A tyrosine near the C-terminus of the target, a phage head-tail adapter protein, stands out at this site: in the starting model, side chains from all three CDRs of a nanobody gather around it. Nothing here is measured in a lab, and every structure and outcome is a computed prediction.

Target sequence: MFNPYDEFPHAISKGRIEVIGDFKFKKERYKSEKIIKGFMDTPTTSEQLKYHQMSSEYDRNLYVPYDLPINNNDYFKYEGKIFGIVGEPVDQGGQHEIKLIRLKEAPYG

Starting nanobody: QLQLVESGGGLVQAGGSMRLSCAASRNVEDFTVGWHRQAPGKQRELVAKIRLESIYYADSVKGRFTISRDNTKNTVYLQMNSLKVEDTAVYYCAAYDHDEETLYWGQGTQVTVSS

The predicted pose of the binder on its target:
């Protein structure tokens, strides 16, 4: 198994959902702010079920360098899909080296 | 460039039925169109969505709610049957343009279910 700690092979767009519109009608659009390197992975069925029992569903594990700044309103685009953060980022392995971000496809995946 | 206007909300007794309408200002046949709701003090949640022949329902409404559309009227409906007090919320129509990657929201319509 390749060690994801030392490699982030995927180019992933990190950005925001831009809210635009007047008081009557609003729209939301993804706006890319920068490209990051990460490892976008699909969780196992077991991982999804465990997390679902404790919280909400999620669709992806995103591994990034620990020091990458992450805000709750960050979104990610990869392979034509847009993802929002679910829960809090996790210090993978507790070594302050890799951050795990759980993602759910949004707005309509 | 897309406007969505919800209608059909109001007060209904528990066990009753209500139909919400979402009128779009133009054709949304290629969009994912859906209904979300937000109860007081809670986060907005997806209730149902439709894209082409694909339909999704949240577990809390399966068997009670039906989403449908009439493309000749650019309108999407949410038929809500067997309503519960827990269904009380502001219901929002949303339409996602997959080509522009843009999600459009309506202003919402209040649904209140009394016991």
């Amino acid at each position: 198994m390749f060690n994801p700690y030392d490699e982030f092979p995927h180019a992933i767009s990190k950005g925001r959902i831009e809210v635009i519109g007047d008081f009557k009608f609003k729209k939301e659009r993804y706006k890319s702010e920068k490209i990051i390197k990460g490892f976008m992975d699909t969780p196992t069925t077991s991982e999804q079920l465990k997390y679902h029992q404790m919280s909400s569903e999620y669709d992806r594990n995103l591994y990034v360098p620990y020091d990458l700044p992450i805000n709750n309103n960050d979104y990610f685009k990869y392979e034509g899909k847009i993802f929002g953060i679910v829960g809090e980022p996790v210090d993978q392995g507790g070594q302050h080296e890799i951050k795990l971000i759980r993602l759910k496809e949004a707005p309509y995946g | 460039q897309l406007q969505l206007v919800e209608s059909g909300g109001g007060l209904v007794q528990a066990g009753g039925s209500m139909r919400l309408s979402c009128a779009a200002s133009r054709n949304v046949e290629d969009f994912t169109v859906g209904w979300h709701r937000q109860a007081p003090g809670k986060q907005r949640e997806l209730v149902a969505k439709i894209r082409l022949e694909s339909i999704y329902y949240a577990d809390s409404v399966k068997g009670r709610f039906t989403i449908s559309r009439d493309n000749t009227k650019n309108t999407v409906y949410l038929q809500m049957n067997s309503l519960k007090v827990e269904d009380t919320a502001v219901y929002y129509c949303a339409a996602y343009d997959h080509d522009e990657e843009t999600l459009y929201w309506g202003q919402g319509t209040q649904v209140t279910v009394s016991s």

Numbering is sequential along each chain and follows no antibody scheme. The tyrosine is target Y108, surrounded by nanobody residues T32, H36, K49, A94, Y96 and L103. Nearby, the nanobody's L103 and W105 form main-chain hydrogen bonds with target E28 and K26, respectively. Each round applies mutations to the incumbent, the best nanobody so far.

## Round 1: CDR1 and CDR3 together

What T32->M/E101->Q/T102->N does to predicted binding, relative to the starting design, is reduce it. Originally, T32 rests against target Y108, T102 meets target K27, and E101 forms a salt bridge with target K77 while touching I82. The variant cannot be placed reliably on the target, so its contacts are unknown, and none of the three mutations can be singled out.

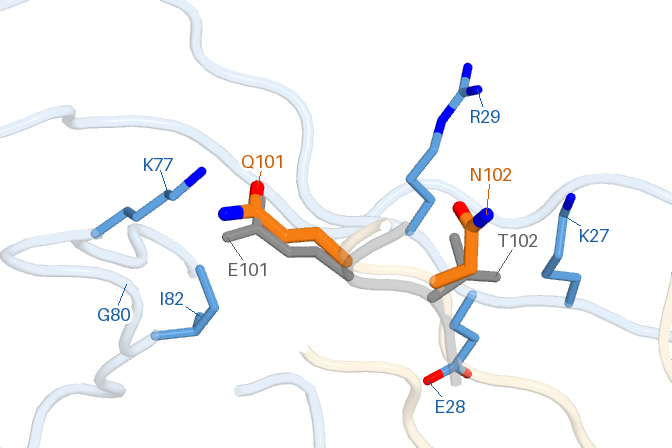
E101->Q/T102->N near target K27, K77 and I82, with old side chains in gray, new ones in orange and target residues in blue. Here and below, any dashes link polar atoms that lie close in one sampled model; some don't hold up in repeat predictions, and the text doesn't count them.

## Round 2: Two CDR3 tyrosines

It seems from the model that Y96->P/Y104->G, placed in the incumbent, is unfavorable to binding. Y96 lies against target P107 and Y108, and Y104 against target K27. Proline and glycine remove both rings and alter backbone flexibility in opposite directions. Either effect could matter, but there is no dependable new pose to inspect.

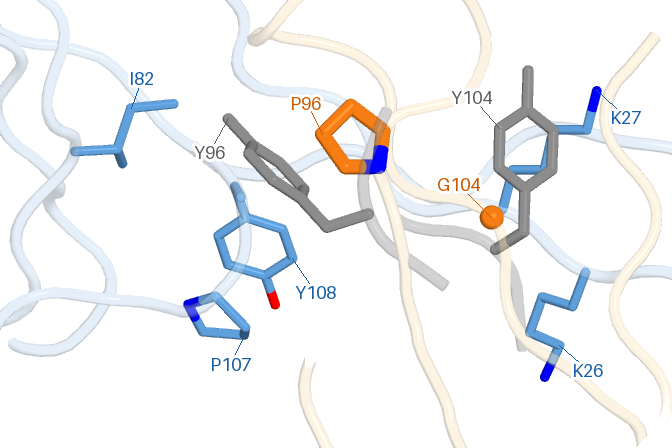
Y96->P/Y104->G with target K27, P107 and Y108.

## Round 3: Proline at 103

Per the model, L103->P probably impairs recognition of the target. L103 does two jobs: its backbone hydrogen-bonds to that of target E28, and it nestles against E28 and Y108. Proline has no amide hydrogen to donate and lacks leucine's reach, so it plausibly disturbs both, although the variant's placement is uncertain.

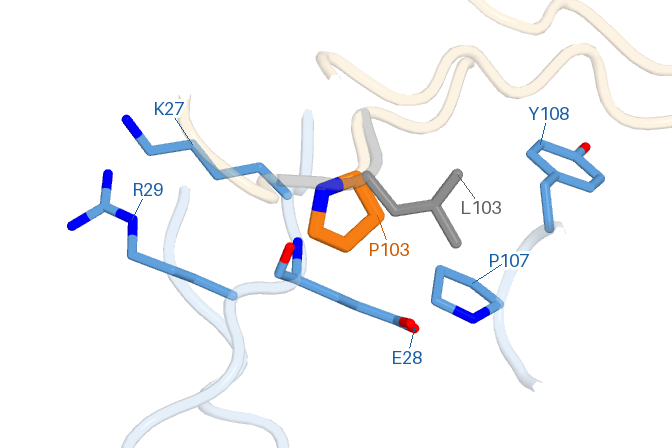
L103->P laid onto the earlier design's pose, beside target E28, P107 and Y108.

## Round 4: A CDR2 tyrosine

In the presence of Y56->T, predicted binding appears essentially unaffected. Neither tyrosine nor threonine holds a consistent contact with the target here, which probably explains why losing a large ring matters so little. The starting design remains the incumbent.

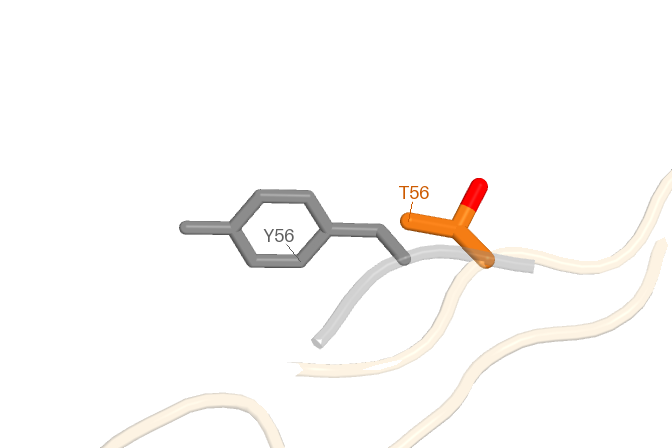
Y56->T, with no target residue close enough to draw.

## Round 5: Positions 33 and 103

The computed effect of V33->P/L103->R is to reduce binding. V33 has no regular partner on the target, though proline could distort CDR1 next to T32. Arginine puts a long, charged side chain where leucine fits against target E28 and Y108. The resulting complex is poorly defined, and this round cannot separate the two possibilities.

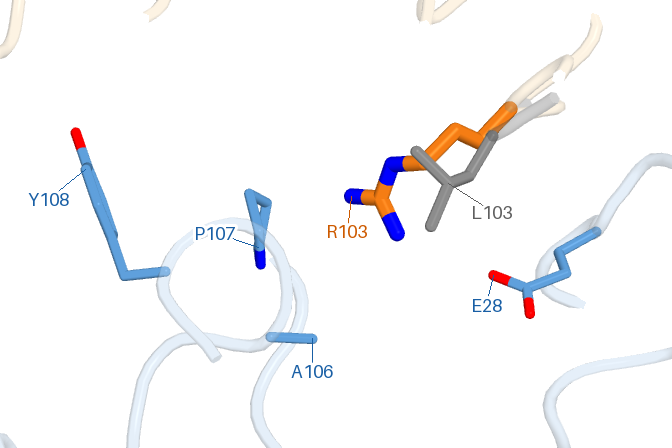
L103->R with target E28, P107 and Y108.

## Round 6: Positions 32 and 96

T32->R/Y96->M seems unfavorable to modelled binding. Both original residues touch target Y108, and Y96 also meets target P107. Arginine adds bulk and charge, while methionine trades a flat ring for a flexible chain. The pair may spoil the fit around Y108, but no trustworthy pose shows how.

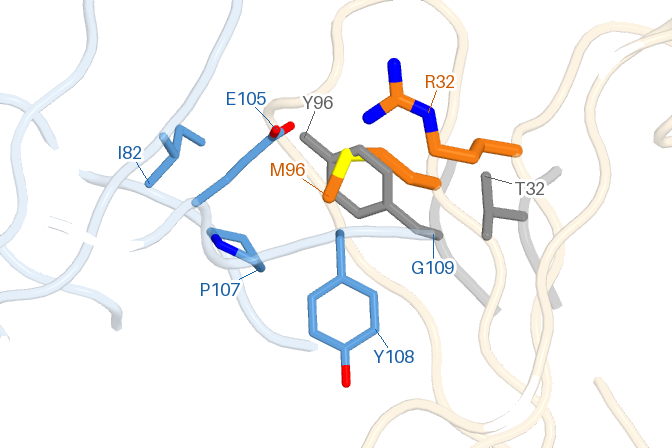
T32->R/Y96->M near target E105, P107 and Y108.

## Round 7: CDR2 and position 99

Per the model, E53->T/Y56->T/D99->E probably enhances recognition, and all three mutations enter the new incumbent. None of these positions contacts the target consistently, before or after. Elsewhere, nanobody K49 gains a hydrogen bond to the backbone of target Y108.

An indirect adjustment of the loops is possible, but the mutated residues' own contacts do not explain the gain. Y56->T is neutral alone, which suggests that the other mutations or the combination matter.

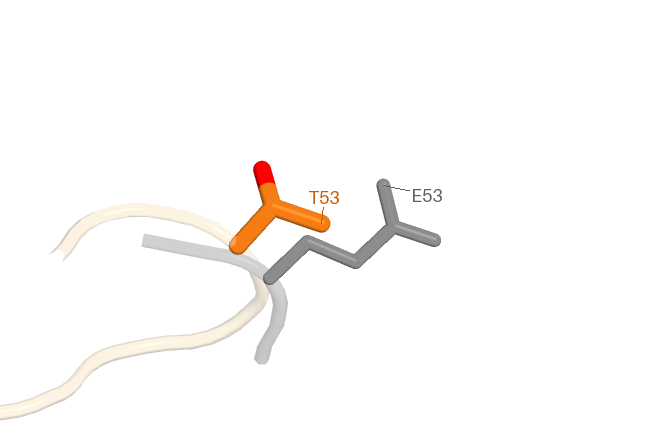
E53->T, with no target residue near enough to show.

## Round 8: Tyrosine at 103

With L103->Y, predicted binding appears greatly diminished. In the incumbent, L103 touches target E28, P107 and Y108 and retains its backbone bond to E28. Tyrosine could make that bond too, so the likelier problem is a larger, rigid side chain in a space suited to leucine. The model finds no convincing placement for this variant.

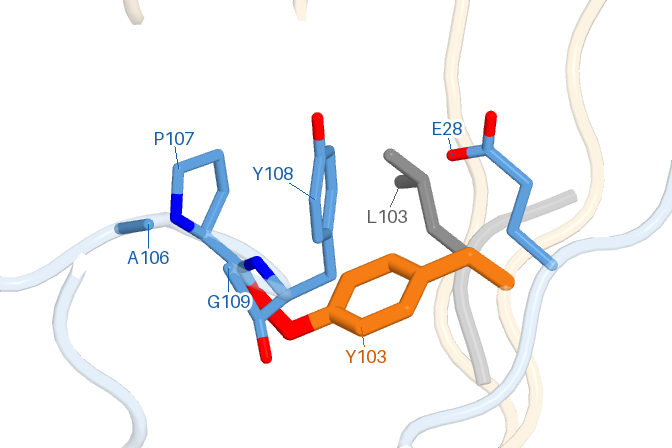
L103->Y among target E28, P107 and Y108.

## Round 9: Three CDR3 positions

What A95->F/Y96->W/T102->K does to expected binding is reduce it sharply. A95 only grazes target Y108, Y96 sits against target P107 and Y108, and T102 meets target K27. Every replacement is larger, and the new lysine could bring a like charge near K27. Crowding and repulsion are reasonable guesses, with no reliable complex to distinguish them.

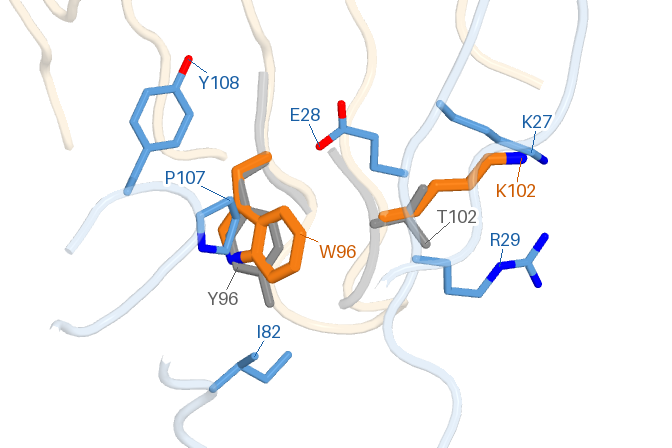
Y96->W/T102->K laid onto the earlier design's pose, with target K27, P107 and Y108.

## Round 10: Positions 96, 101 and 103

It seems that Y96->F/E101->A/L103->R is strongly unfavorable to predicted binding. Y96 loses its hydroxyl, E101 loses the side chain that reaches target K77 and I82, and arginine again replaces the leucine beside target Y108. The new contacts cannot be read with confidence, and each mutation's share of the loss is unknown.

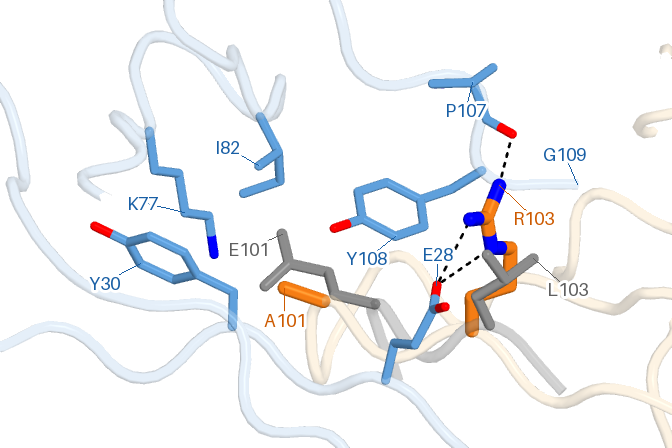
E101->A/L103->R with target E28, K77, I82 and Y108.

## Round 11: Isoleucine and two acids

Per the model, T32->I/E101->D/L103->E probably impairs recognition severely. Isoleucine enlarges a neighbor of target Y108, and aspartate shortens the reach toward target K77. Glutamate at 103 would put a negative charge beside target E28, in place of a nonpolar contact. Any of these could contribute, and the bound arrangement is unresolved.

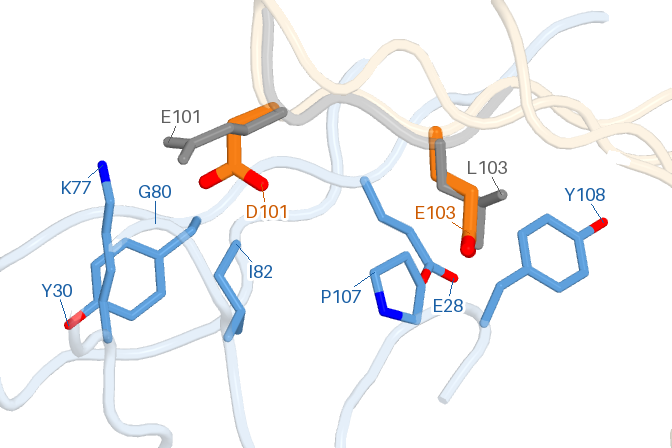
E101->D/L103->E laid onto the earlier design's pose, near target E28, K77 and Y108.

## Round 12: Asparagine at 96

In the presence of Y96->N, computed binding appears much weaker. This mutation isolates position 96, where the tyrosine lies against target P107 and Y108. Aromatic rings make good partners for proline and for other aromatics, whereas asparagine is short and polar. Lost packing is the natural inference, though the variant yields no dependable pose.

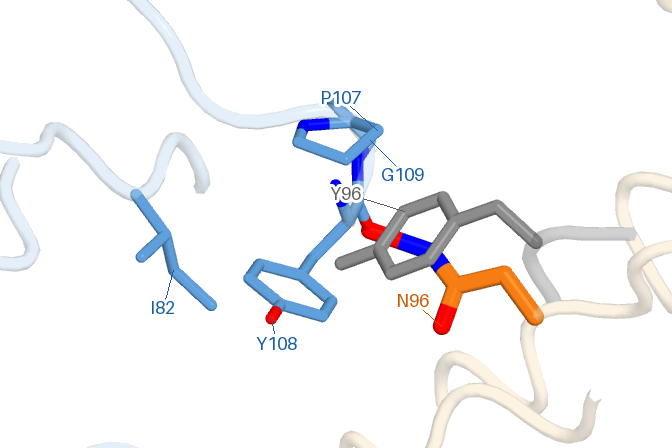
Y96->N beside target I82, P107 and Y108.

## Round 13: Arginine at 103

On its own, L103->R is predicted to reduce binding. One might expect arginine to pair with target E28, but no credible complex emerges to support that. Leucine also touches target P107 and Y108. Taken with the proline and tyrosine results, this suggests that the position needs a medium-sized nonpolar side chain on a backbone free to hydrogen-bond.

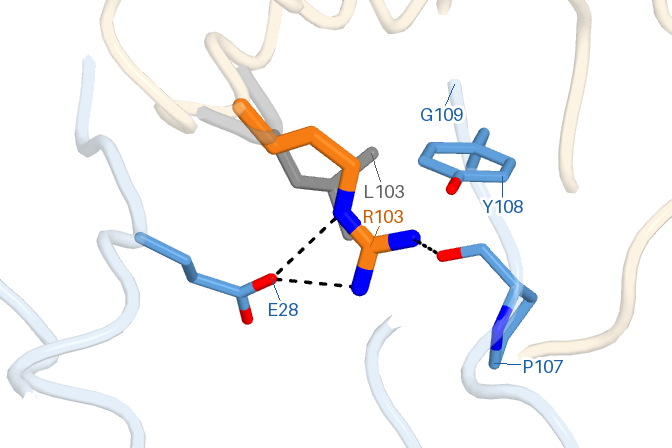
L103->R beside target E28, P107 and Y108.

## Round 14: Positions 34, 96 and 104

Placed in the incumbent, G34->I/Y96->A/Y104->V seems highly unfavorable to modelled binding. G34 just brushes target Y108, so isoleucine may crowd that ring. The other mutations remove the aromatic surfaces facing target P107, Y108 and K27. The loss agrees with round 12, but the geometry is uncertain and position 96 cannot take sole blame.

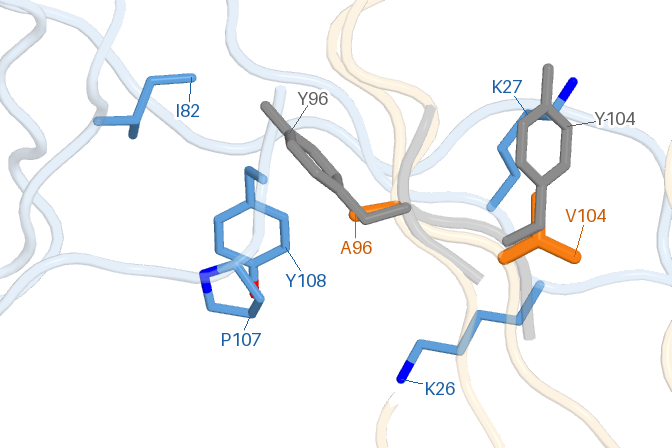
Y96->A/Y104->V with target K27, P107 and Y108.

## Round 15: Positions 96 and 101

The model indicates that Y96->F/E101->A probably impairs recognition. This is round 10 with L103 retained, and the decline is less severe, although the pose remains unreliable. Phenylalanine keeps a ring for target P107 and Y108 but lacks the hydroxyl. Alanine removes both the charge and most of the surface offered to target K77 and I82. Either mutation could be responsible.

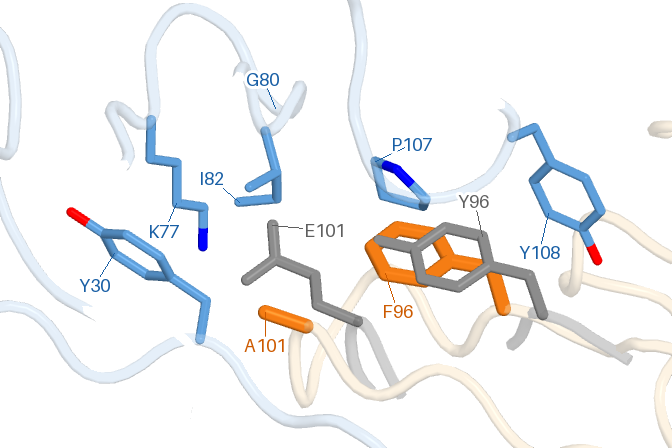
Y96->F/E101->A near target K77, I82, P107 and Y108.

## Round 16: Two glutamates

With E29->R/E101->L, predicted binding appears enhanced, and both mutations join the incumbent. L101 gives up the salt bridge but still lies against target K77 and I82, and it gains a main-chain hydrogen bond with target Y30. Leucine plausibly suits the isoleucine and the hydrocarbon stem of the lysine, so the charge pair looks dispensable.

Nanobody position 29 has no persistent contact in either form. Still, the two mutations together make the nanobody more positive, and neither is tested alone, so leucine cannot claim the credit.

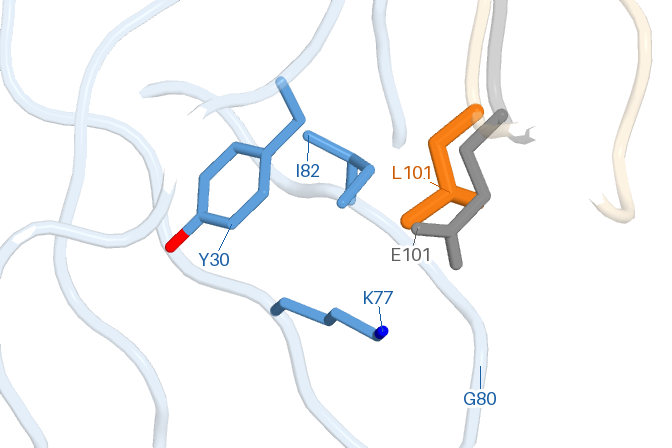
E101->L with target Y30, K77, G80 and I82.

## Round 17: Tyrosine at 98

What H98->Y does to predicted binding is improve it, so the mutation is kept. H98 has no lasting target contact, whereas Y98 lightly touches target E105 and Y108. Meanwhile, the backbone bond between nanobody L101 and target Y30 disappears. The larger ring may extend the rim around Y108, but such faint contacts do not fully explain the gain.

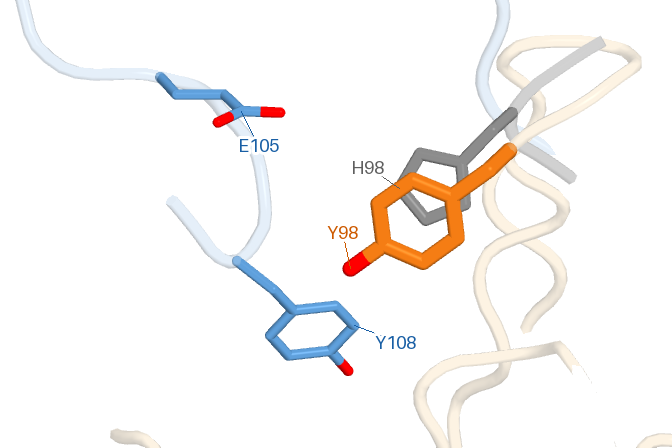
H98->Y beside target E105 and Y108.

## What this target wants

The best design carries E29->R/E53->T/Y56->T/H98->Y/D99->E/E101->L. It is predicted to bind far better than the starting nanobody, with moderate confidence in the modelled interface.

Final nanobody: QLQLVESGGGLVQAGGSMRLSCAASRNVRDFTVGWHRQAPGKQRELVAKIRLTSITYADSVKGRFTISRDNTKNTVYLQMNSLKVEDTAVYYCAAYDYEELTLYWGQGTQVTVSS

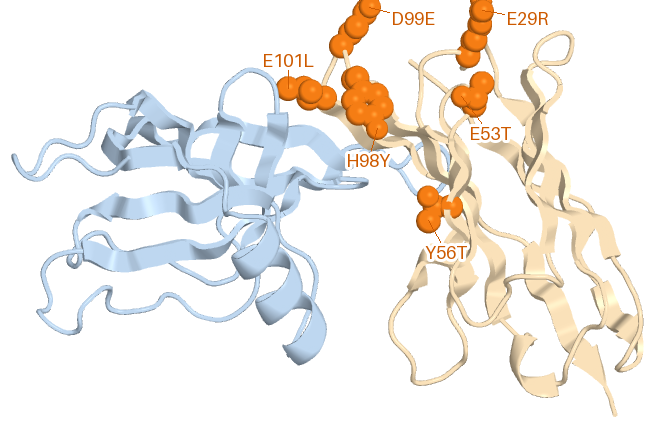
The whole final complex, with the target in pale blue, the nanobody in pale orange and side chains that differ from the start as orange spheres.

The predictions favor a binder that encloses target Y108 and pairs its backbone with target K26 and E28. The clearest preferences are for leucine at nanobody position 103, where proline, tyrosine and arginine each lose ground, and for tyrosine at 96, where asparagine is very costly and every combination replacing it also fares worse.

Nanobody T32, H36 and K49 complete the enclosure, the last two with hydrogen bonds. T102 and Y104 flank target K27, and framework W105 bonds to target K26 and E28. Keeping these is the cautious choice, since they are either never mutated or changed only in losing combinations.

The favored changes lie around this core or away from the target: a tyrosine at 98, a nonpolar leucine at 101 together with R29, and the trio at 53, 56 and 99. The predictions argue against proline, charge or an aromatic ring at 103, against removing the ring at 96 and, more tentatively, against adding bulk at 32, 34 or 95, close to target Y108.